Biochemist: The target is a DUF3006 domain-containing protein from Halolactibacillus: MKTVAVIDRFSDQDTAVILVESVQKEFVVKQAELPQEAKPNDYLDVEIIGQTLRIIGINHEETSSRKTSIQDKMAKLRAKNSGVSRRRR

The starting nanobody, numbered sequentially along its chain, is: QVQLVESGGGLVQAGGSLRLSCAASGIIFELYKMGWYRQAPGKERELVAGINILLGIAYYADSVKGRFTISRDNAKNTVYLQMNSLKPEDTAVYYCAARGYDDPDYEYWGQGTQVTVSS

Co-folded model of the target and the binder:
Amino acid sequence: MKTVAVIDRFSDQDTAVILVESVQKEFVVKQAELPQEAKPNDYLDVEIIGQTLRIIGINHEETSSRKTSIQDKMAKLRAKNSGVSRRRR
Amino acid sequence: QVQLVESGGGLVQAGGSLRLSCAASGIIFELYKMGWYRQAPGKERELVAGINILLGIAYYADSVKGRFTISRDNAKNTVYLQMNSLKPEDTAVYYCAARGYDDPDYEYWGQGTQVTVSS
């Protein structure tokens, strides 16, 4: 099954946690299986084969779209809760 | 100060249900990823379920998928774990944990709540 996943975090044990929303499961892979430039919160094209995950590559369109949407939401939440804007200039 | 307070643990027979709660304070709730971990005696702590609070997207370990449901209530700054069809192997101390959206590791942990499932 081919789908989109997100890199949730890297581990100190040379592993990475990958979340696949379509099946609501986490997978643990070796960091070496990831594209060299991959980092947490990047989105990946993946294939689920039985209980394993094959990394196809970074989905740059999904990564860019999600980063913009999430950054906007977080900025609004910080502004709403701070009472004082973050430092400017 | 950040505090995570778990509740809802207890003794239950196999096949039963429990609902755990984790009330968070001292954080902007929606800026965090939260999860439930468990640790049985002599075993390493393992993820049970996680949730991205901002997006409302949940993920589960294989061992609990289909039996457990993680959810959130943003108005109460609380995360829940509904545990159904409990098995003796689910017996553990359950910990609530939180990390910032971009943080690599869970920084805040609750003190844990015991769940015991008798056969």

Structural biologist: All structures and binding outcomes here are computed predictions, not measurements.

Biochemist: Is the I57L variant predicted to bind better, worse or the same as the starting design?

Structural biologist: Better. In the binder's CDR2, Ile57 lies against target Glu21, while leucine also reaches target Leu19. Moving the side chain's branch outward probably improves the hydrophobic fit. Although binder Tyr37 loses a hydrogen bond to target Arg9, this becomes the best design so far.

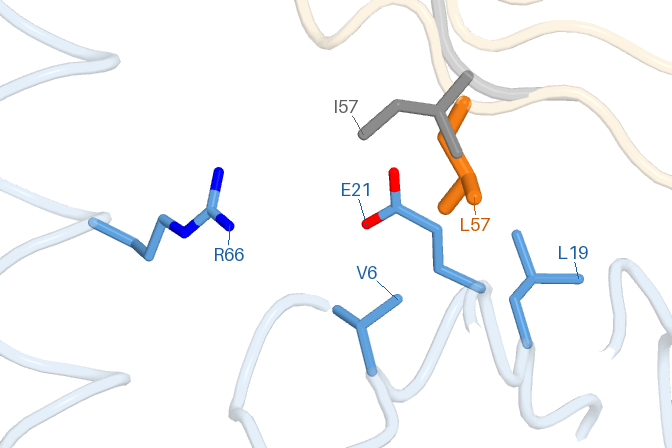
I57L near target Leu19 and Glu21, with the old side chain gray, the new one orange and target residues blue. The close-ups each come from a single predicted structure, whose polar contacts are dashed; the text follows the consensus of the predictions, so the two can differ.

Biochemist: Does the E30V/D102T variant hold the target more tightly?

Structural biologist: Seemingly not; its predicted grip loosens greatly, and no reliable pose emerges. Before mutation, Glu30 in CDR1 rests on target Leu77, and Asp102 in CDR3 hydrogen-bonds to target Asn41. Both carboxylates disappear together, so neither mutation can be singled out.

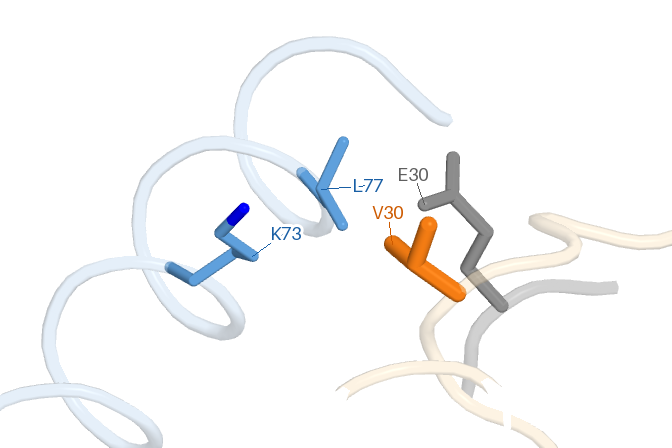
E30V with target Lys73 and Leu77.

Biochemist: Does L31F improve binding?

Structural biologist: No, predicted binding worsens. Phenylalanine touches the same helical target residues as leucine, Met74, Leu77 and Arg78, but binder Ile28 loses target Asn81. The larger ring may nudge CDR1 out of place.

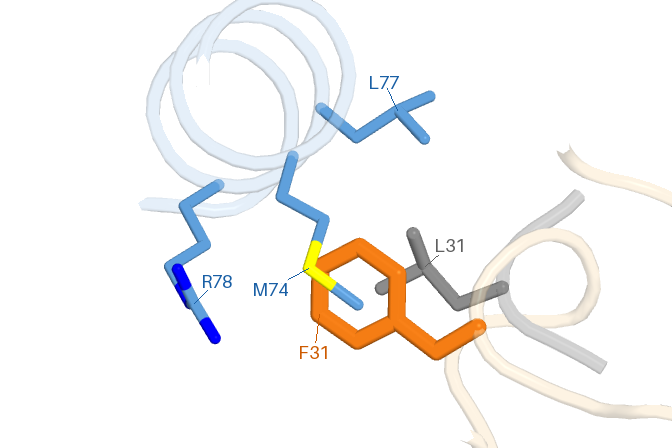
L31F with target Met74, Leu77 and Arg78.

Biochemist: How does L54N change binding?

Structural biologist: It erodes predicted binding. Leu54 in CDR2 sits against target Ile70 and Lys73, which asparagine only grazes. The pose shifts, and binder Leu31 leaves target Met74 and Leu77. A polar amide seems a poor match for this greasy helix face.

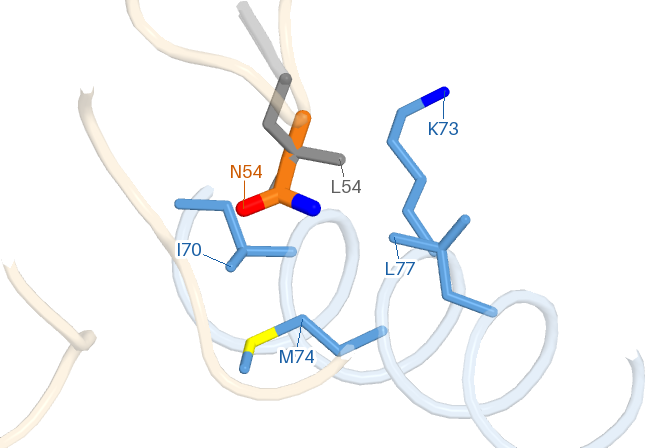
L54N with target Ile70, Lys73, Met74 and Leu77.

Biochemist: Would binding suffer with L57G?

Structural biologist: Yes, it is predicted to suffer. Glycine gives up leucine's contact with target Leu19 and scarcely reaches Glu21. Binder Tyr59 rearranges its contacts, apparently without making up for the missing side chain.

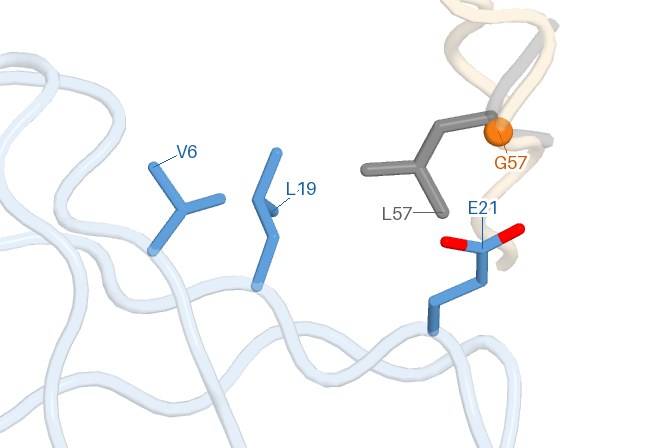
L57G with target Val6, Leu19 and Glu21.

Biochemist: Is L57K expected to keep, gain or lose binding?

Structural biologist: It is likely to lose binding. Lysine touches target Glu21, but no salt bridge appears despite the opposite charges, and the Leu19 contact goes. Hydrophobic fit seems to matter more than charge here.

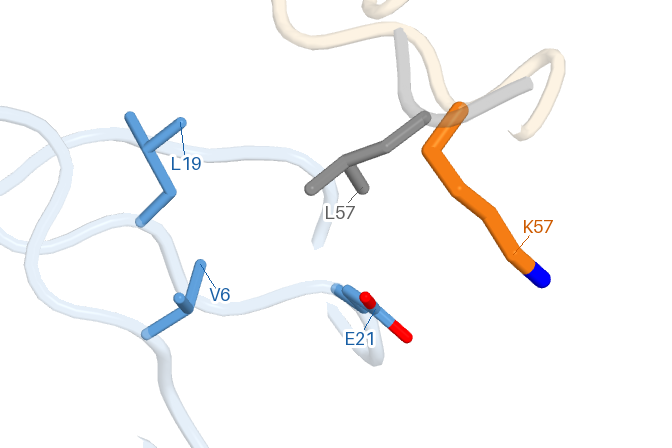
L57K with target Val6, Leu19 and Glu21.

Biochemist: How does K33V/R99K compare with the best design so far?

Structural biologist: Far worse in the prediction, with no convincing pose. Binder Lys33 and Arg99 both form salt bridges with target Asp8, and Lys33 also hydrogen-bonds to target Asn41. Valine can do neither, and lysine has less reach than arginine, but their effects cannot be separated here.

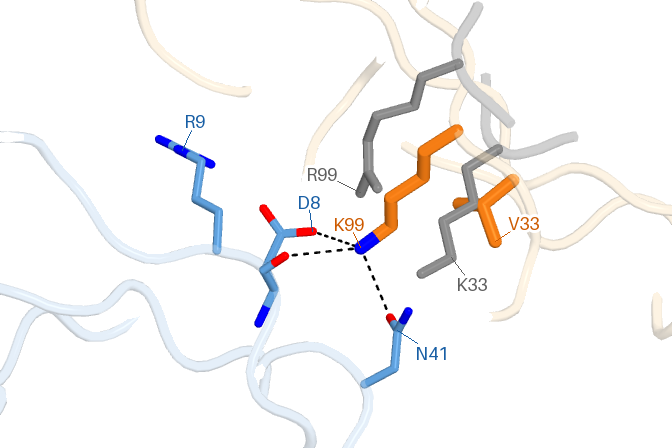
K33V/R99K with target Asp8, Arg9 and Asn41.

Biochemist: Does M34P/L57A grip the target more tightly?

Structural biologist: Seemingly not; the modelled grip is far weaker, and the binder has no dependable placement. Alanine trims the side chain that meets target Leu19 and Glu21. Binder Met34 makes no consistent target contact, but proline could disturb the fold beneath CDR1. Either or both may be responsible.

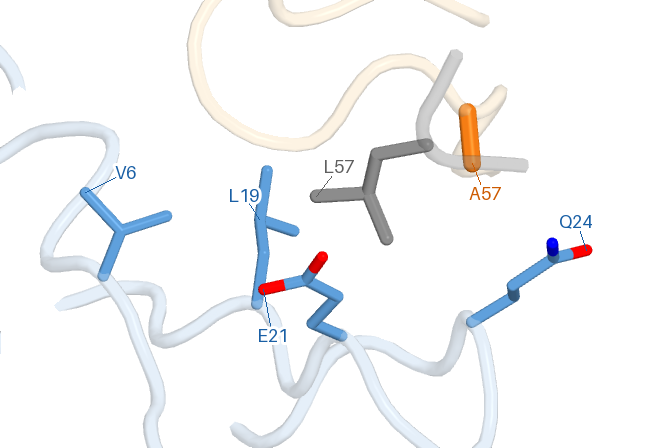
L57A with target Val6, Leu19, Glu21 and Gln24.

Biochemist: Does K33S improve binding?

Structural biologist: No, computed binding is worse. Lysine's salt bridge to target Asp8 and hydrogen bond to Asn41 vanish, and serine makes no lasting contact. Binder Asn52 picks up a hydrogen bond to Asp8, but several contacts with the target helix slip. The site appears to favor a long, positive side chain.

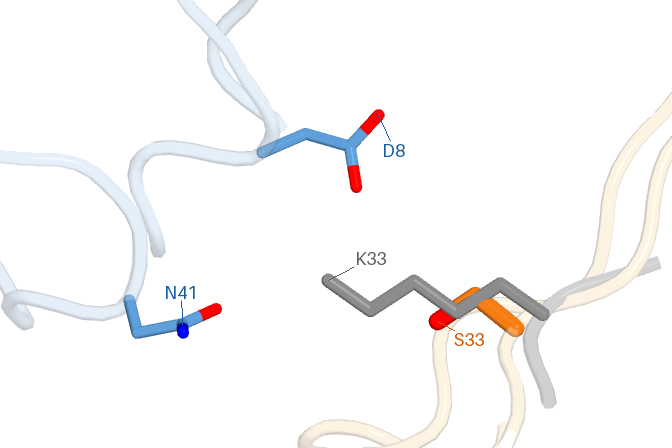
K33S with target Asp8 and Asn41.

Biochemist: What does L31Y/Y59R do to binding?

Structural biologist: It sharply erodes predicted binding, leaving no trustworthy pose. Binder Leu31 normally fits against the target helix, while Tyr59 in CDR2 covers target Leu19, Gln24, Lys25 and Glu26. Tyrosine may crowd the first site, and arginine lacks an aromatic face for the second, though neither is tested alone.

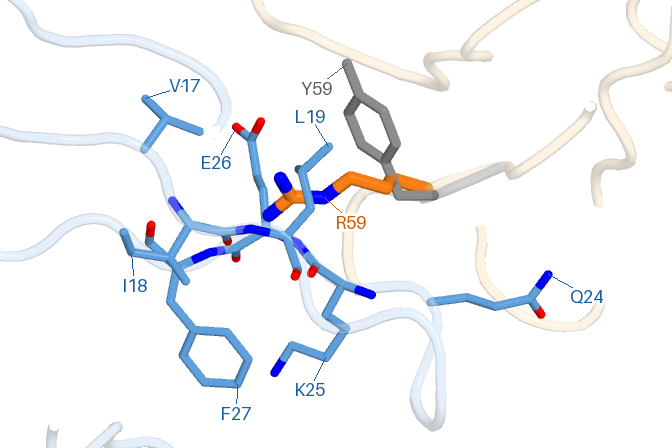
Y59R, with the variant overlaid on the earlier design's pose, near target Leu19, Gln24, Lys25 and Glu26.

Biochemist: Would E30S/L31D cost any binding?

Structural biologist: Yes, predicted binding suffers badly, and the pose is unresolved. The original CDR1 pair covers target Met74, Leu77 and Arg78. Serine offers less surface, and aspartate would put a charge beside hydrophobic residues, so both could contribute.

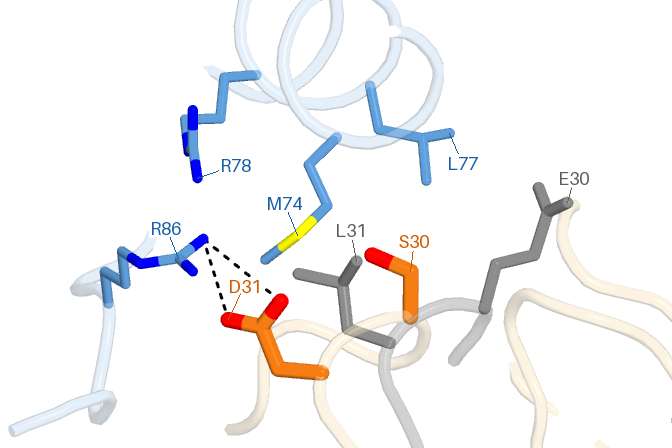
E30S/L31D with target Met74, Leu77 and Arg78.

Biochemist: Should D102P keep, gain or lose binding?

Structural biologist: It is expected to lose a great deal, with no credible complex. Proline cannot reproduce the hydrogen bond from binder Asp102 to target Asn41. It also restricts the backbone, which may distort CDR3 where neighboring Tyr101 meets the target.

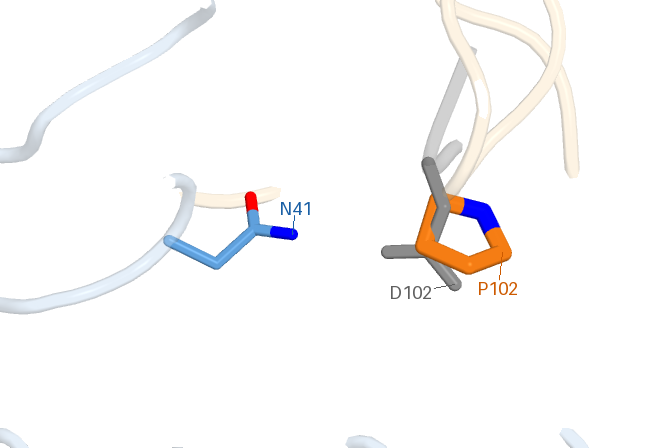
D102P, with the variant overlaid on the earlier design's pose, beside target Asn41.

Biochemist: Is L55A/G100D better, worse or the same as the best design so far?

Structural biologist: Far better by prediction, and both mutations carry forward. In CDR2, Leu55's contact with target Ile70 gives way to a hydrogen bond from the Ala55 backbone to target Arg66. Position 100 in CDR3 has no stable target contact as either glycine or aspartate. Elsewhere, binder Tyr106 meets target Arg87, and binder Arg99 loses its salt bridge to target Asp8. These contacts don't readily explain so large a gain, and neither mutation can take the credit alone.

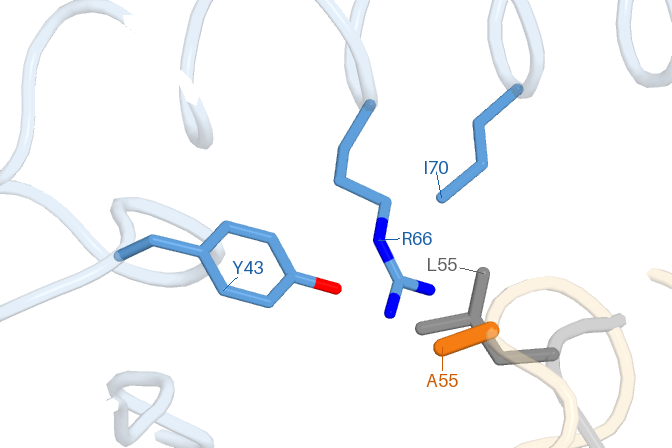
L55A with target Tyr43, Arg66 and Ile70.

Biochemist: On this new background, does L57G tighten the hold?

Structural biologist: Seemingly not; the predicted hold loosens greatly. Glycine again abandons target Leu19 and only brushes Glu21, and binder Tyr106 loses target Arg87. Leucine's packing appears to matter in both backgrounds.

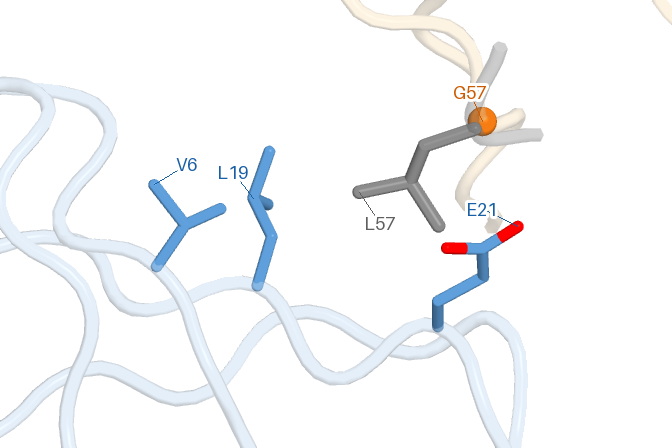
L57G with target Val6, Leu19 and Glu21.

Biochemist: Does I28V/G56Y improve binding?

Structural biologist: No, modelled binding is much worse. In CDR1, Ile28 rests on target Arg78 and Asn81, whereas valine just skims Leu77. In CDR2, Gly56 grazes target Glu21, and tyrosine finds no steady partner. The binder's backbone hydrogen bonds from Ala55 to target Arg66 and from Ala58 to target Gln24 also go. Shortening one side chain, crowding CDR2, or both could explain it.

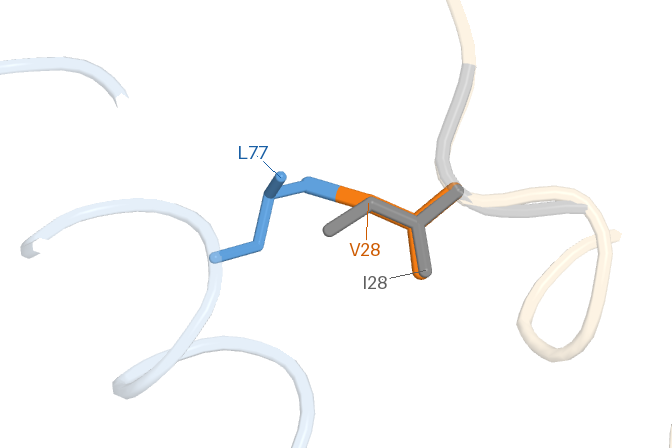
I28V, with the old binder overlaid on the new pose, beside target Leu77.

Biochemist: How does I28F affect binding?

Structural biologist: It severely erodes predicted binding, and no clear pose remains. The space isoleucine fills beside target Arg78 and Asn81 may not accommodate a rigid ring, though without a pose that is only an inference.

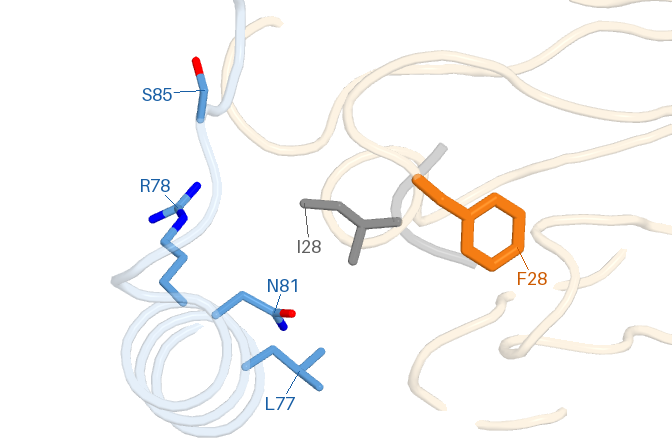
I28F with target Leu77, Arg78 and Asn81.

Biochemist: Would binding suffer with A58T?

Structural biologist: No, it is predicted to improve, and the mutation is kept. Ala58 in CDR2 already hydrogen-bonds to target Gln24 through its backbone. Threonine preserves that bond and adds another to the same residue through its hydroxyl, which plausibly explains the gain.

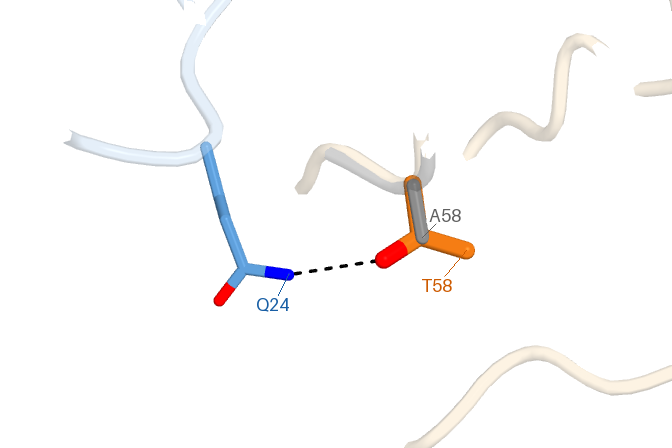
A58T with target Gln24.

Biochemist: Which design is best overall?

Structural biologist: The one carrying L55A/I57L/A58T/G100D, predicted to bind far better than the start, with a confidently modelled interface: QVQLVESGGGLVQAGGSLRLSCAASGIIFELYKMGWYRQAPGKERELVAGINILAGLTYYADSVKGRFTISRDNAKNTVYLQMNSLKPEDTAVYYCAARDYDDPDYEYWGQGTQVTVSS

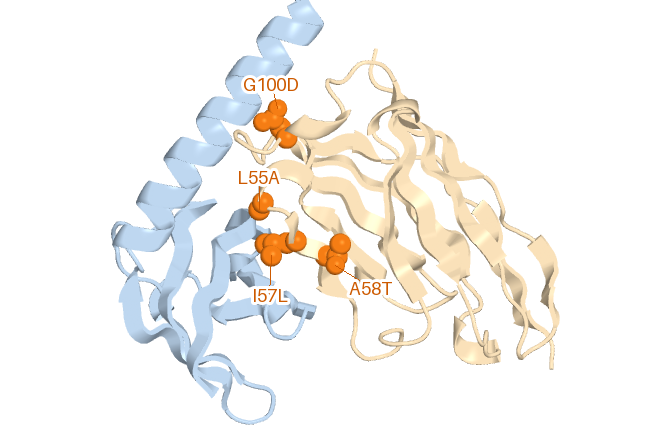
The whole final complex, with the target pale blue, the binder pale orange and side chains that differ from the start as orange spheres.

Biochemist: What does this target want from a binder?

Structural biologist: Along the target helix from Ile70 to Asn81, the predictions favor aliphatic side chains: binder Ile28, Leu31 and Leu54, with Tyr101 alongside. Around target Leu19 and Glu21 through Glu26, they favor leucine at binder position 57 and threonine at 58, with Tyr59 supplying broad packing and Tyr60 a backbone hydrogen bond to target Gln24.

Charged anchors complete the final model. Binder Lys33 pairs with target Asp8 and hydrogen-bonds to Asn41, binder Asp62 pairs with target Lys25, and binder Asp102 with target Arg78. Ala55 and Asp100 are favored as a pair, their separate roles unknown.

The predictions argue against phenylalanine at binder position 28 or 31, serine at 33, asparagine at 54, glycine or lysine at 57, and proline at 102. Overall, they favor snug aliphatic packing and well-placed polar bonds over extra bulk.